A nanobody against a HEPN domain-containing protein

The target is a HEPN domain-containing protein from the DPANN group.

Target sequence: MNQKINWCQKQKKGLELIEPNDNVSQSYFNDADDSILTMNQIMGKWKIITAYYACYNALYALLIKAGIKCEIHDCTLELMPLFGFTPEQQRFMKKLKQDRVDVQYYLKPMPIFDSAQIKKFVVFCKSLAEQLHEDNLNKLREDISQK

Starting nanobody, numbered sequentially along the chain: QVQLVESGGGSVQAGGSLRLSCAASGNISNINTMGWFRQAPGKEREGVAALFTSNGRTYYADSVKGRFTVSLDNAKNTVYLQMNSLKPEDTALYYCAATPAYLPPGLINPESVNYWGQGTQVTVSA

A model of the two together, with the target as the first chain:
Amino acid sequence: MNQKINWCQKQKKGLELIEPNDNVSQSYFNDADDSILTMNQIMGKWKIITAYYACYNALYALLIKAGIKCEIHDCTLELMPLFGFTPEQQRFMKKLKQDRVDVQYYLKPMPIFDSAQIKKFVVFCKSLAEQLHEDNLNKLREDISQK
Amino acid sequence: QVQLVESGGGSVQAGGSLRLSCAASGNISNINTMGWFRQAPGKEREGVAALFTSNGRTYYADSVKGRFTVSLDNAKNTVYLQMNSLKPEDTALYYCAATPAYLPPGLINPESVNYWGQGTQVTVSA
């Protein structure tokens, strides 16, 4: 594990192994879909906030399916390479997270963003969830548990 | 800090064979998928073969299936590409690739590759 992931494992409310749970994972995917519907129906700062949570909940659904719990958003994003997300997809999430923070907490103007890209990211996460094999997940959990 | 060093490239006539080697060093315990890409002049880098290091599952591009074999020597931390029945179309710069990704073995998207070797040239003459 890289140094950032190791740091995340040591944090209170950081990375933690739990029992994999397909039902809870599906609930997070359902929440991501609901967030997309809300995003498409609203204007203003809440549009970027719902866009962010659509993507974050889809990513978190992957973590839950893999048996990983994490309450630190930056730590969740550090796991993306382990699931095969491209550097472009990683940059997309880091920028979306920062844009949400900038708009919600620093009152900056809402940036132009592509709602279709939000939907594509959520669909990609669902595709990854269907491709995860038990052997790969067991190896990942073993590696996380080795401090 | 993973370093990949390829060797074994060269020139061969069509129908011939070559074996490429990729020695991995550094912090390789985080590498879960290794493989080979190639880039012919004027073309994009394309996946050739891949291997999931924990269970040895392999994946091949359709264009090389049945002719190429990827394997891993865990004792030497070395990945091999045995290339048989070579064709002029196989002429390319061949790159070793490594990623921490845990996805099932398959052709890795080159944009998701974390570590590249410097490449070794394979030239197949008619």

All the structures and outcomes here come from computational prediction, and none has been measured.

Round 1. The first edit changes the nanobody's tyrosine 102 to leucine. This CDR3 tyrosine rests against the target's Leu82, Lys139 and Leu140. It also hydrogen bonds to Asp143, while its backbone bonds to Asn136 and to the backbone of Leu82. The modelled interface deteriorates, so the starting design remains the template, the best version so far. The variant has no reliable predicted position on the target. Leucine is hydrophobic, but probably cannot replace the ring's broad surface or reach Asp143.

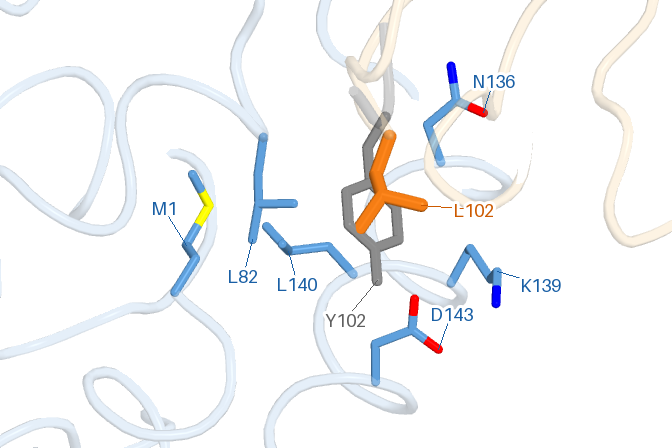
Tyrosine 102 (gray) to leucine (orange), with target residues including Leu82, Lys139 and Asp143 in blue. Dashes in these pictures mark polar contacts in a single prediction; some don't hold up in repeat predictions, and the text doesn't count them.

Round 2. Next comes tyrosine 102 to phenylalanine, which keeps the ring that lies against the target's Leu82 and Leu140 and removes the hydroxyl. Again the modelled interface deteriorates, and the edit is dropped. The binding arrangement becomes uncertain. Since only the hydroxyl differs, its likely bond to the target's Asp143 appears to matter.

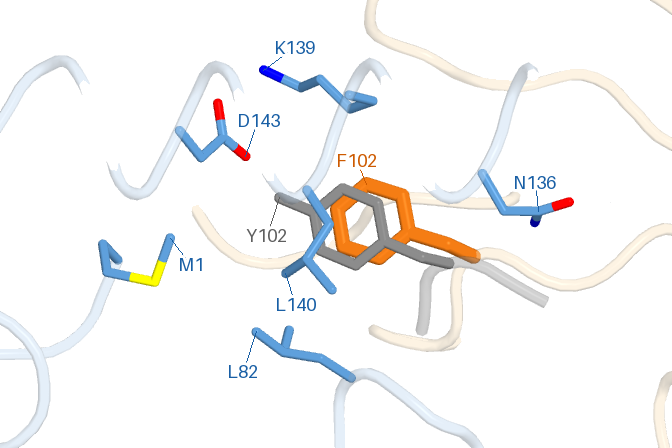
Tyrosine 102 to phenylalanine, shown with the target's Leu82, Leu140 and Asp143.

Round 3. In CDR1, the edit is asparagine 32 to glycine. The asparagine only grazes the target's Lys139 and Asp143. The modelled interface deteriorates and Asn32 stays. No dependable complex emerges, a result that such light contacts hardly explain. Glycine may loosen the loop.

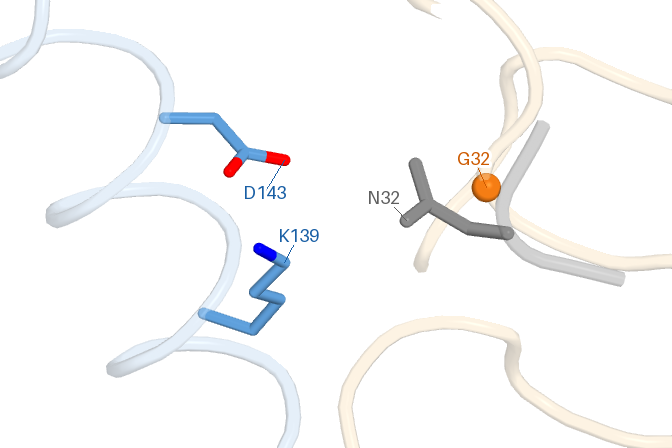
Asparagine 32 to glycine, beside the target's Lys139 and Asp143.

Round 4. Back in CDR3, tyrosine 102 to methionine puts a flexible chain where the ring meets the target's Leu82, Lys139 and Leu140. The template holds, because the modelled interface deteriorates. The prediction cannot place this variant with confidence. Methionine can adapt to hydrophobic surfaces, but presumably offers too little to the target's Asp143.

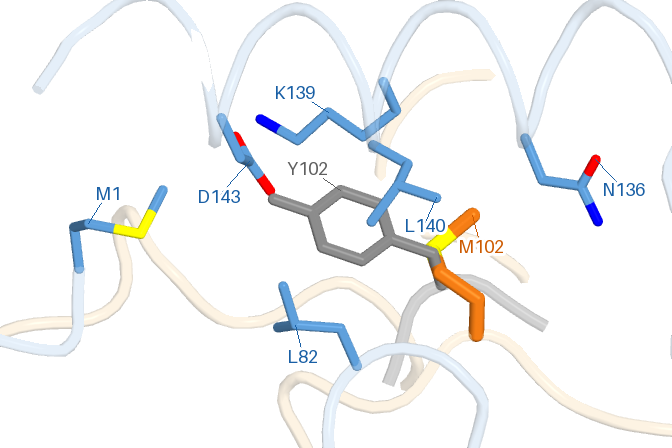
Tyrosine 102 to methionine, with the target's Leu82, Lys139 and Leu140.

Round 5. Changing tyrosine 102 to arginine brings a positive charge to the position that bonds with the target's Asp143 and touches its Lys139. The modelled interface deteriorates sharply, and the edit is discarded. No convincing pose remains. Arginine could in principle pair with the aspartate, but a charge may be unwelcome beside the target's lysine and leucines.

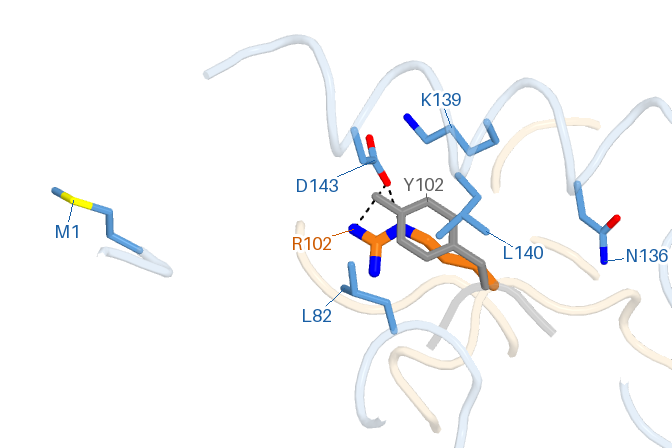
Tyrosine 102 to arginine, near the target's Lys139 and Asp143.

Round 6. One position earlier, the edit is alanine 101 to tyrosine. The alanine brushes the target's Pro81, Leu82 and Gly84. With the larger residue the modelled interface deteriorates, so Ala101 is retained. The nanobody's placement is now unclear. There may be too little room for a ring so close to the stretch of target backbone that the neighbouring Tyr102 bonds to.

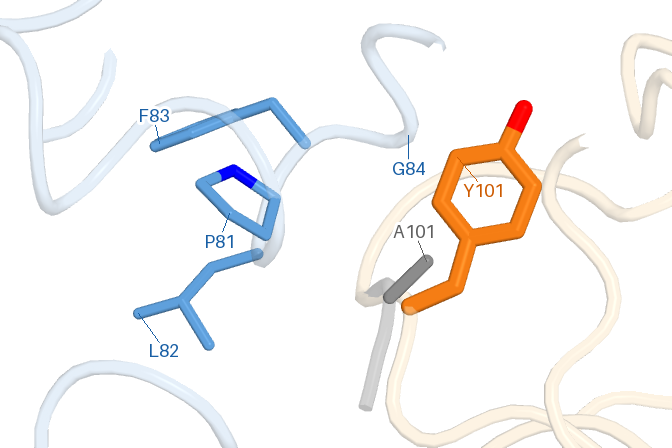
Alanine 101 to tyrosine, alongside target residues Pro81 to Gly84.

Round 7. The edit of tyrosine 102 to alanine trims to a methyl group the side chain that spans the target's Leu82, Leu140 and Asp143. The modelled interface deteriorates, leaving the template as it is. This variant has no settled pose. Alanine could still make the backbone hydrogen bonds, so these seem insufficient without the tyrosine side chain.

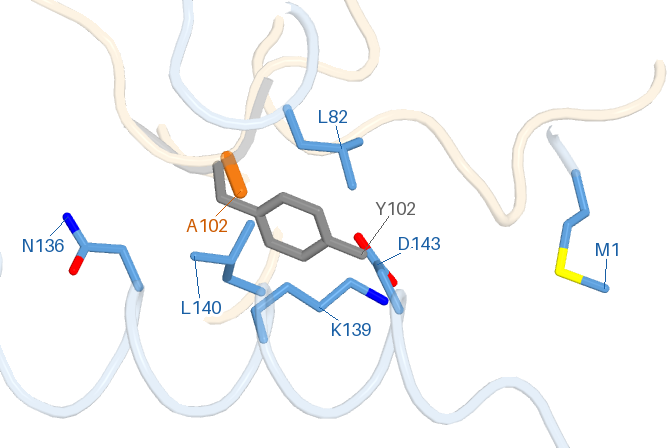
Tyrosine 102 to alanine, with the target's Leu82, Asn136 and Leu140.

Round 8. Further along CDR3, the edit is proline 104 to arginine. The proline sits against the target's Gln131. Here too the modelled interface deteriorates, and the edit is set aside. No trustworthy contacts can be read from the prediction. A long, charged side chain may suit this spot less well than a compact, nonpolar one.

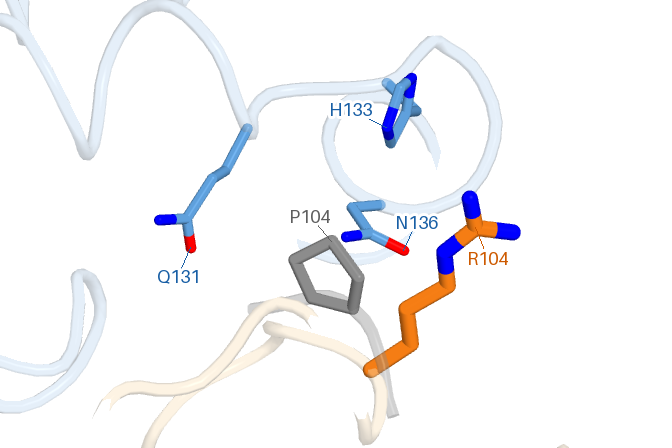
Proline 104 to arginine, near the target's Gln131, His133 and Asn136.

Round 9. Swapping proline 104 to alanine puts a smaller nonpolar residue opposite the target's Gln131. The modelled interface deteriorates, so the proline stays. Once more the docking is uncertain. Alanine and arginine both allow more backbone freedom than proline, which suggests that the loop benefits from being restrained here.

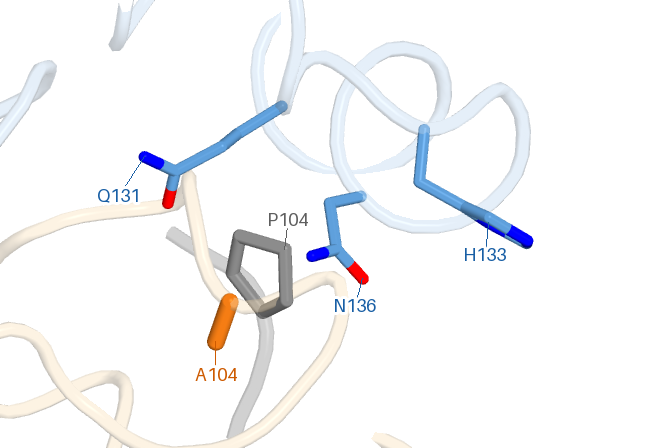
Proline 104 to alanine, with the target's Gln131, His133 and Asn136.

Round 10. With tyrosine 102 to tryptophan, a larger ring system takes the place among the target's Leu82, Lys139, Leu140 and Asp143. The modelled interface deteriorates and the template is unchanged. The variant finds no clear seat. Tryptophan is aromatic and can donate a hydrogen bond, but its bulk and the position of its donor probably fit poorly.

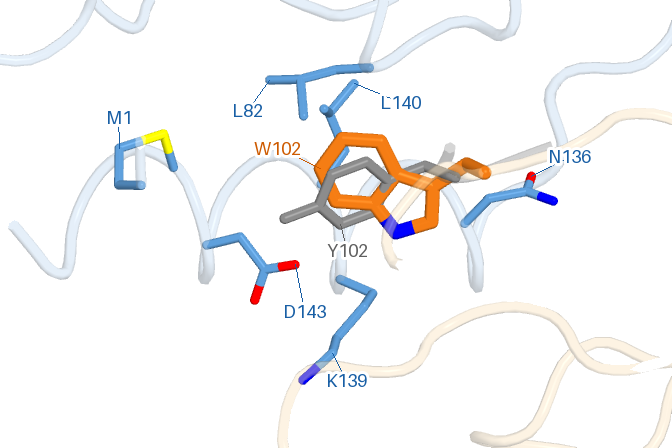
Tyrosine 102 to tryptophan, among the target's Leu82, Lys139, Leu140 and Asp143.

Round 11. This round changes proline 104 to isoleucine, again at the contact with the target's Gln131. The modelled interface holds about level, and the template keeps its proline. Isoleucine makes no consistent contact with the target, so touching Gln131 from here seems dispensable. Its branched side chain restricts the backbone more than alanine or arginine does, and may preserve the loop's shape.

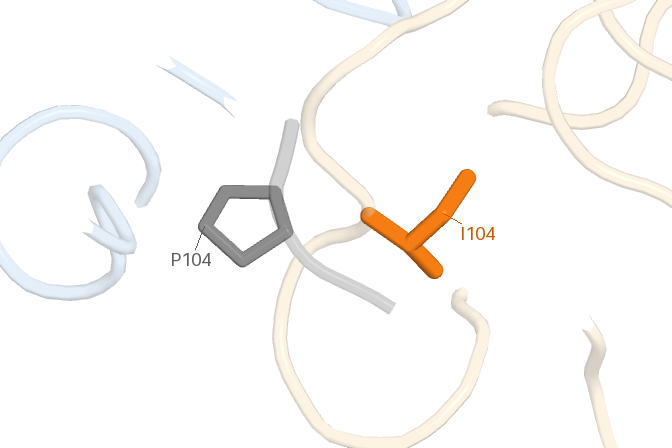
Proline 104 to isoleucine, with the old binder laid onto the new pose and no target residue near enough to draw.

Round 12. In CDR2, the edit is serine 54 to histidine. The serine lies against the target's Lys139. The modelled interface is essentially unchanged, and the edit is not adopted. Histidine touches the same lysine, so the position appears to have room for a ring without gaining from it.

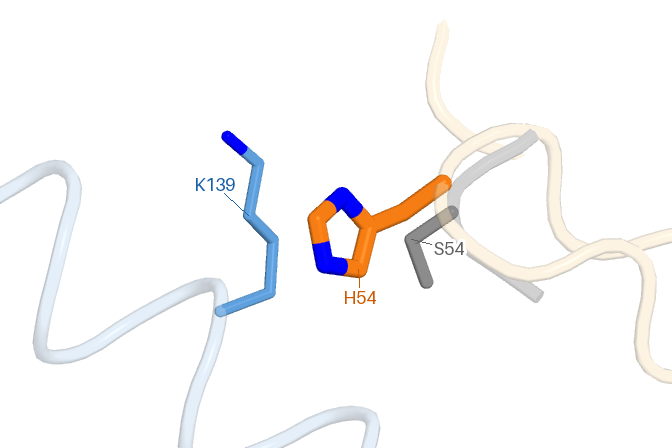
Serine 54 to histidine, next to the target's Lys139.

Round 13. Going from tyrosine 102 to glycine removes the entire side chain that contacts the target's Leu82, Lys139, Leu140 and Asp143. The modelled interface deteriorates severely, and Tyr102 stays. No credible pose is found. Besides losing the ring and hydroxyl, glycine probably loosens the backbone that bonds to the target, which could explain why it fares worse than alanine.

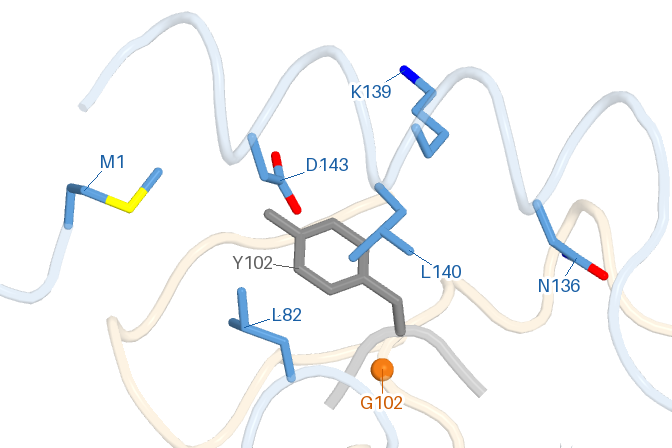
Tyrosine 102 to glycine, shown with the target's Leu82, Asn136 and Asp143.

Round 14. Next door, the edit is leucine 103 to lysine. The leucine nestles against the target's Phe83, Gly84 and Leu128. The modelled interface deteriorates, so the leucine is kept. The predicted complex is too uncertain to interpret in detail. This patch is largely hydrophobic, and covering it with a charged residue is likely to be costly.

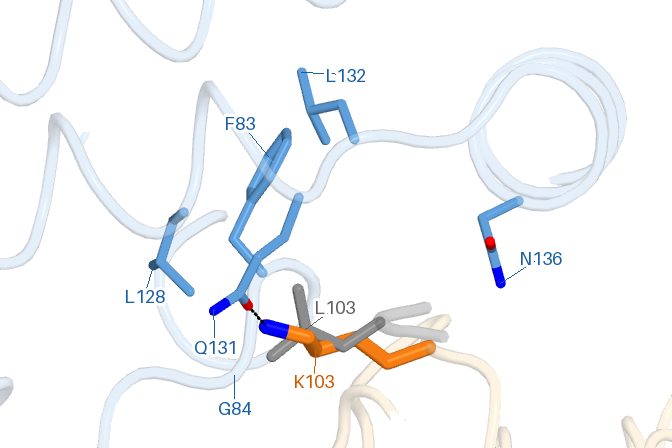
Leucine 103 to lysine, with target residues including Phe83, Gly84 and Leu128.

Round 15. Later in CDR3, glutamate 111 to aspartate shortens an acidic side chain by one carbon. The glutamate lies close to the target's Glu88, which is also negative. The modelled interface improves greatly, and this variant becomes the template. Asp111 rests on the target's Thr86, and the backbone of the nanobody's Leu103 gains a hydrogen bond to the target's Asn136. The shorter chain may ease repulsion in this design and let the loop settle, though the charge itself remains.

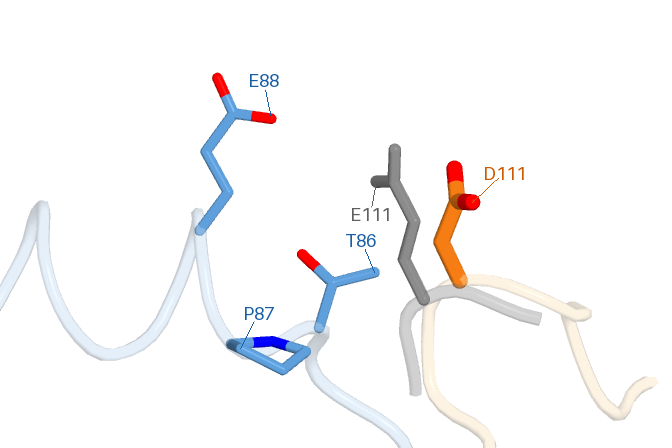
Glutamate 111 to aspartate, beside the target's Thr86, Pro87 and Glu88.

Round 16. On the template carrying Asp111, the edit is proline 100 to isoleucine. This CDR3 proline touches the target's Pro81. The modelled interface improves, and the edit is carried forward. Ile100 reaches both Pro81 and Leu82 on the target, plausibly extending the hydrophobic contact beside Tyr102. CDR2 gains contacts too: Asn55 hydrogen bonds to the target's Asp135, and Arg57 leans on the target's His133, which the nanobody's Pro104 no longer touches. The benefit may therefore include a small shift in how the nanobody sits.

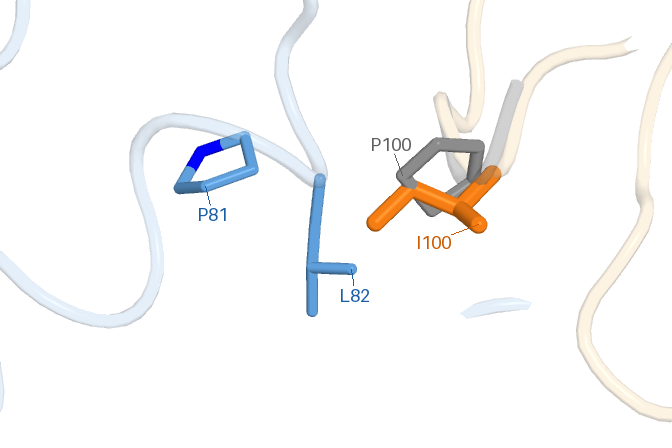
Proline 100 to isoleucine, with the target's Pro81 and Leu82.

Round 17. In CDR2, the edit is asparagine 55 to lysine, replacing the residue that hydrogen bonds to the target's Asp135. The modelled interface improves, and Lys55 joins the template. The lysine lies against Asp135 without that bond. The nanobody's Phe52 also gains contact with Asp135, while its Arg57 loses a hydrogen bond to the target's His133. A positive charge near the aspartate is a plausible advantage, although no salt bridge is seen.

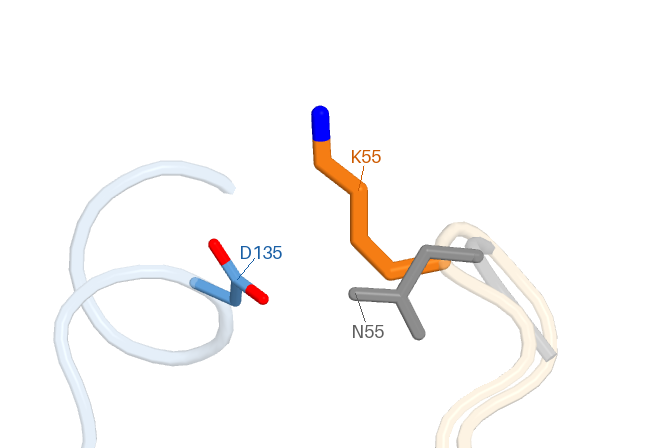
Asparagine 55 to lysine, next to the target's Asp135.

Round 18. The edit of aspartate 111 to glutamate restores the original residue where the aspartate rests on the target's Thr86. The modelled interface stays much the same, and the template keeps Asp111. Glutamate now touches Thr86 as well. The large gain in round 15 thus depends on context: with Ile100 and Lys55 present, the nanobody may be seated well enough to accommodate either length.

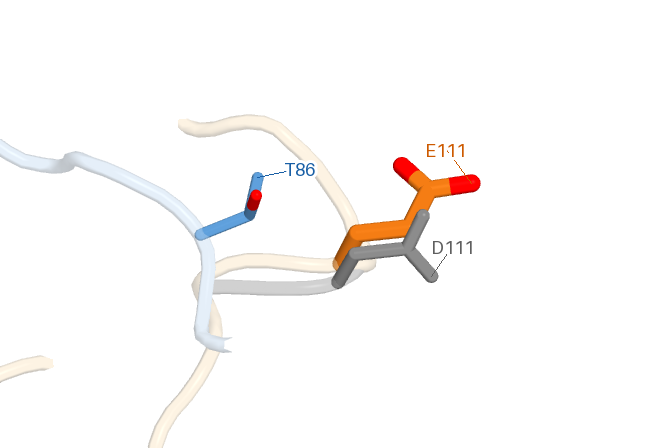
Aspartate 111 to glutamate, beside the target's Thr86.

The best design is the template from round 17, which carries glutamate 111 to aspartate, proline 100 to isoleucine and asparagine 55 to lysine. Its modelled interface is confidently predicted and far better than that of the starting design.

Final sequence: QVQLVESGGGSVQAGGSLRLSCAASGNISNINTMGWFRQAPGKEREGVAALFTSKGRTYYADSVKGRFTVSLDNAKNTVYLQMNSLKPEDTALYYCAATIAYLPPGLINPDSVNYWGQGTQVTVSA

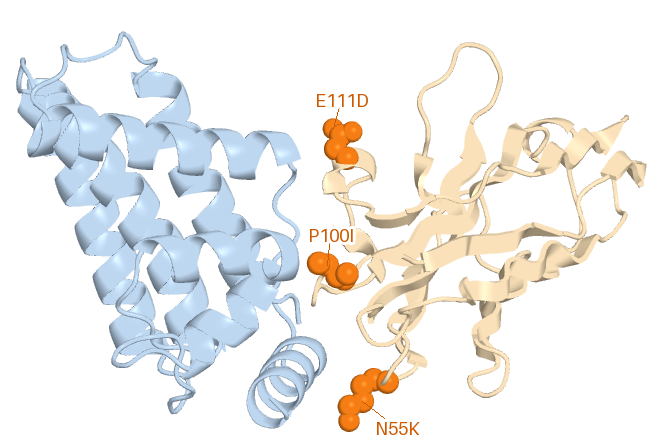
The whole final complex, with the target in pale blue, the nanobody in pale orange and the side chains that differ from the start as orange spheres.

For this target, the predictions favor a CDR3 built around Tyr102. Its ring lies among the target's Leu82, Lys139 and Leu140, it hydrogen bonds to Asp143, and every replacement tried does worse. Hydrophobic side chains suit the nearby positions, with Ile100 on the target's Leu82 and Leu103 on its Phe83 and Leu128. Position 101 does better with alanine than with a bulky ring, and position 104 seems to need a residue that restrains the loop, such as proline or isoleucine.

Around that core, the predictions favor lysine at nanobody position 55, facing the target's Asp135. Beside it, Phe52 and Arg57 contact the target's Asp135 and Asn136, though neither was varied. Position 54 accepts serine or histidine. At position 111, near the target's Thr86 and Glu88, aspartate is the safer choice, although glutamate does about as well once the other edits are in place. The changes to avoid are any substitution of Tyr102, especially arginine or glycine, a positive charge at 103 or 104, alanine at 104, and glycine in place of Asn32.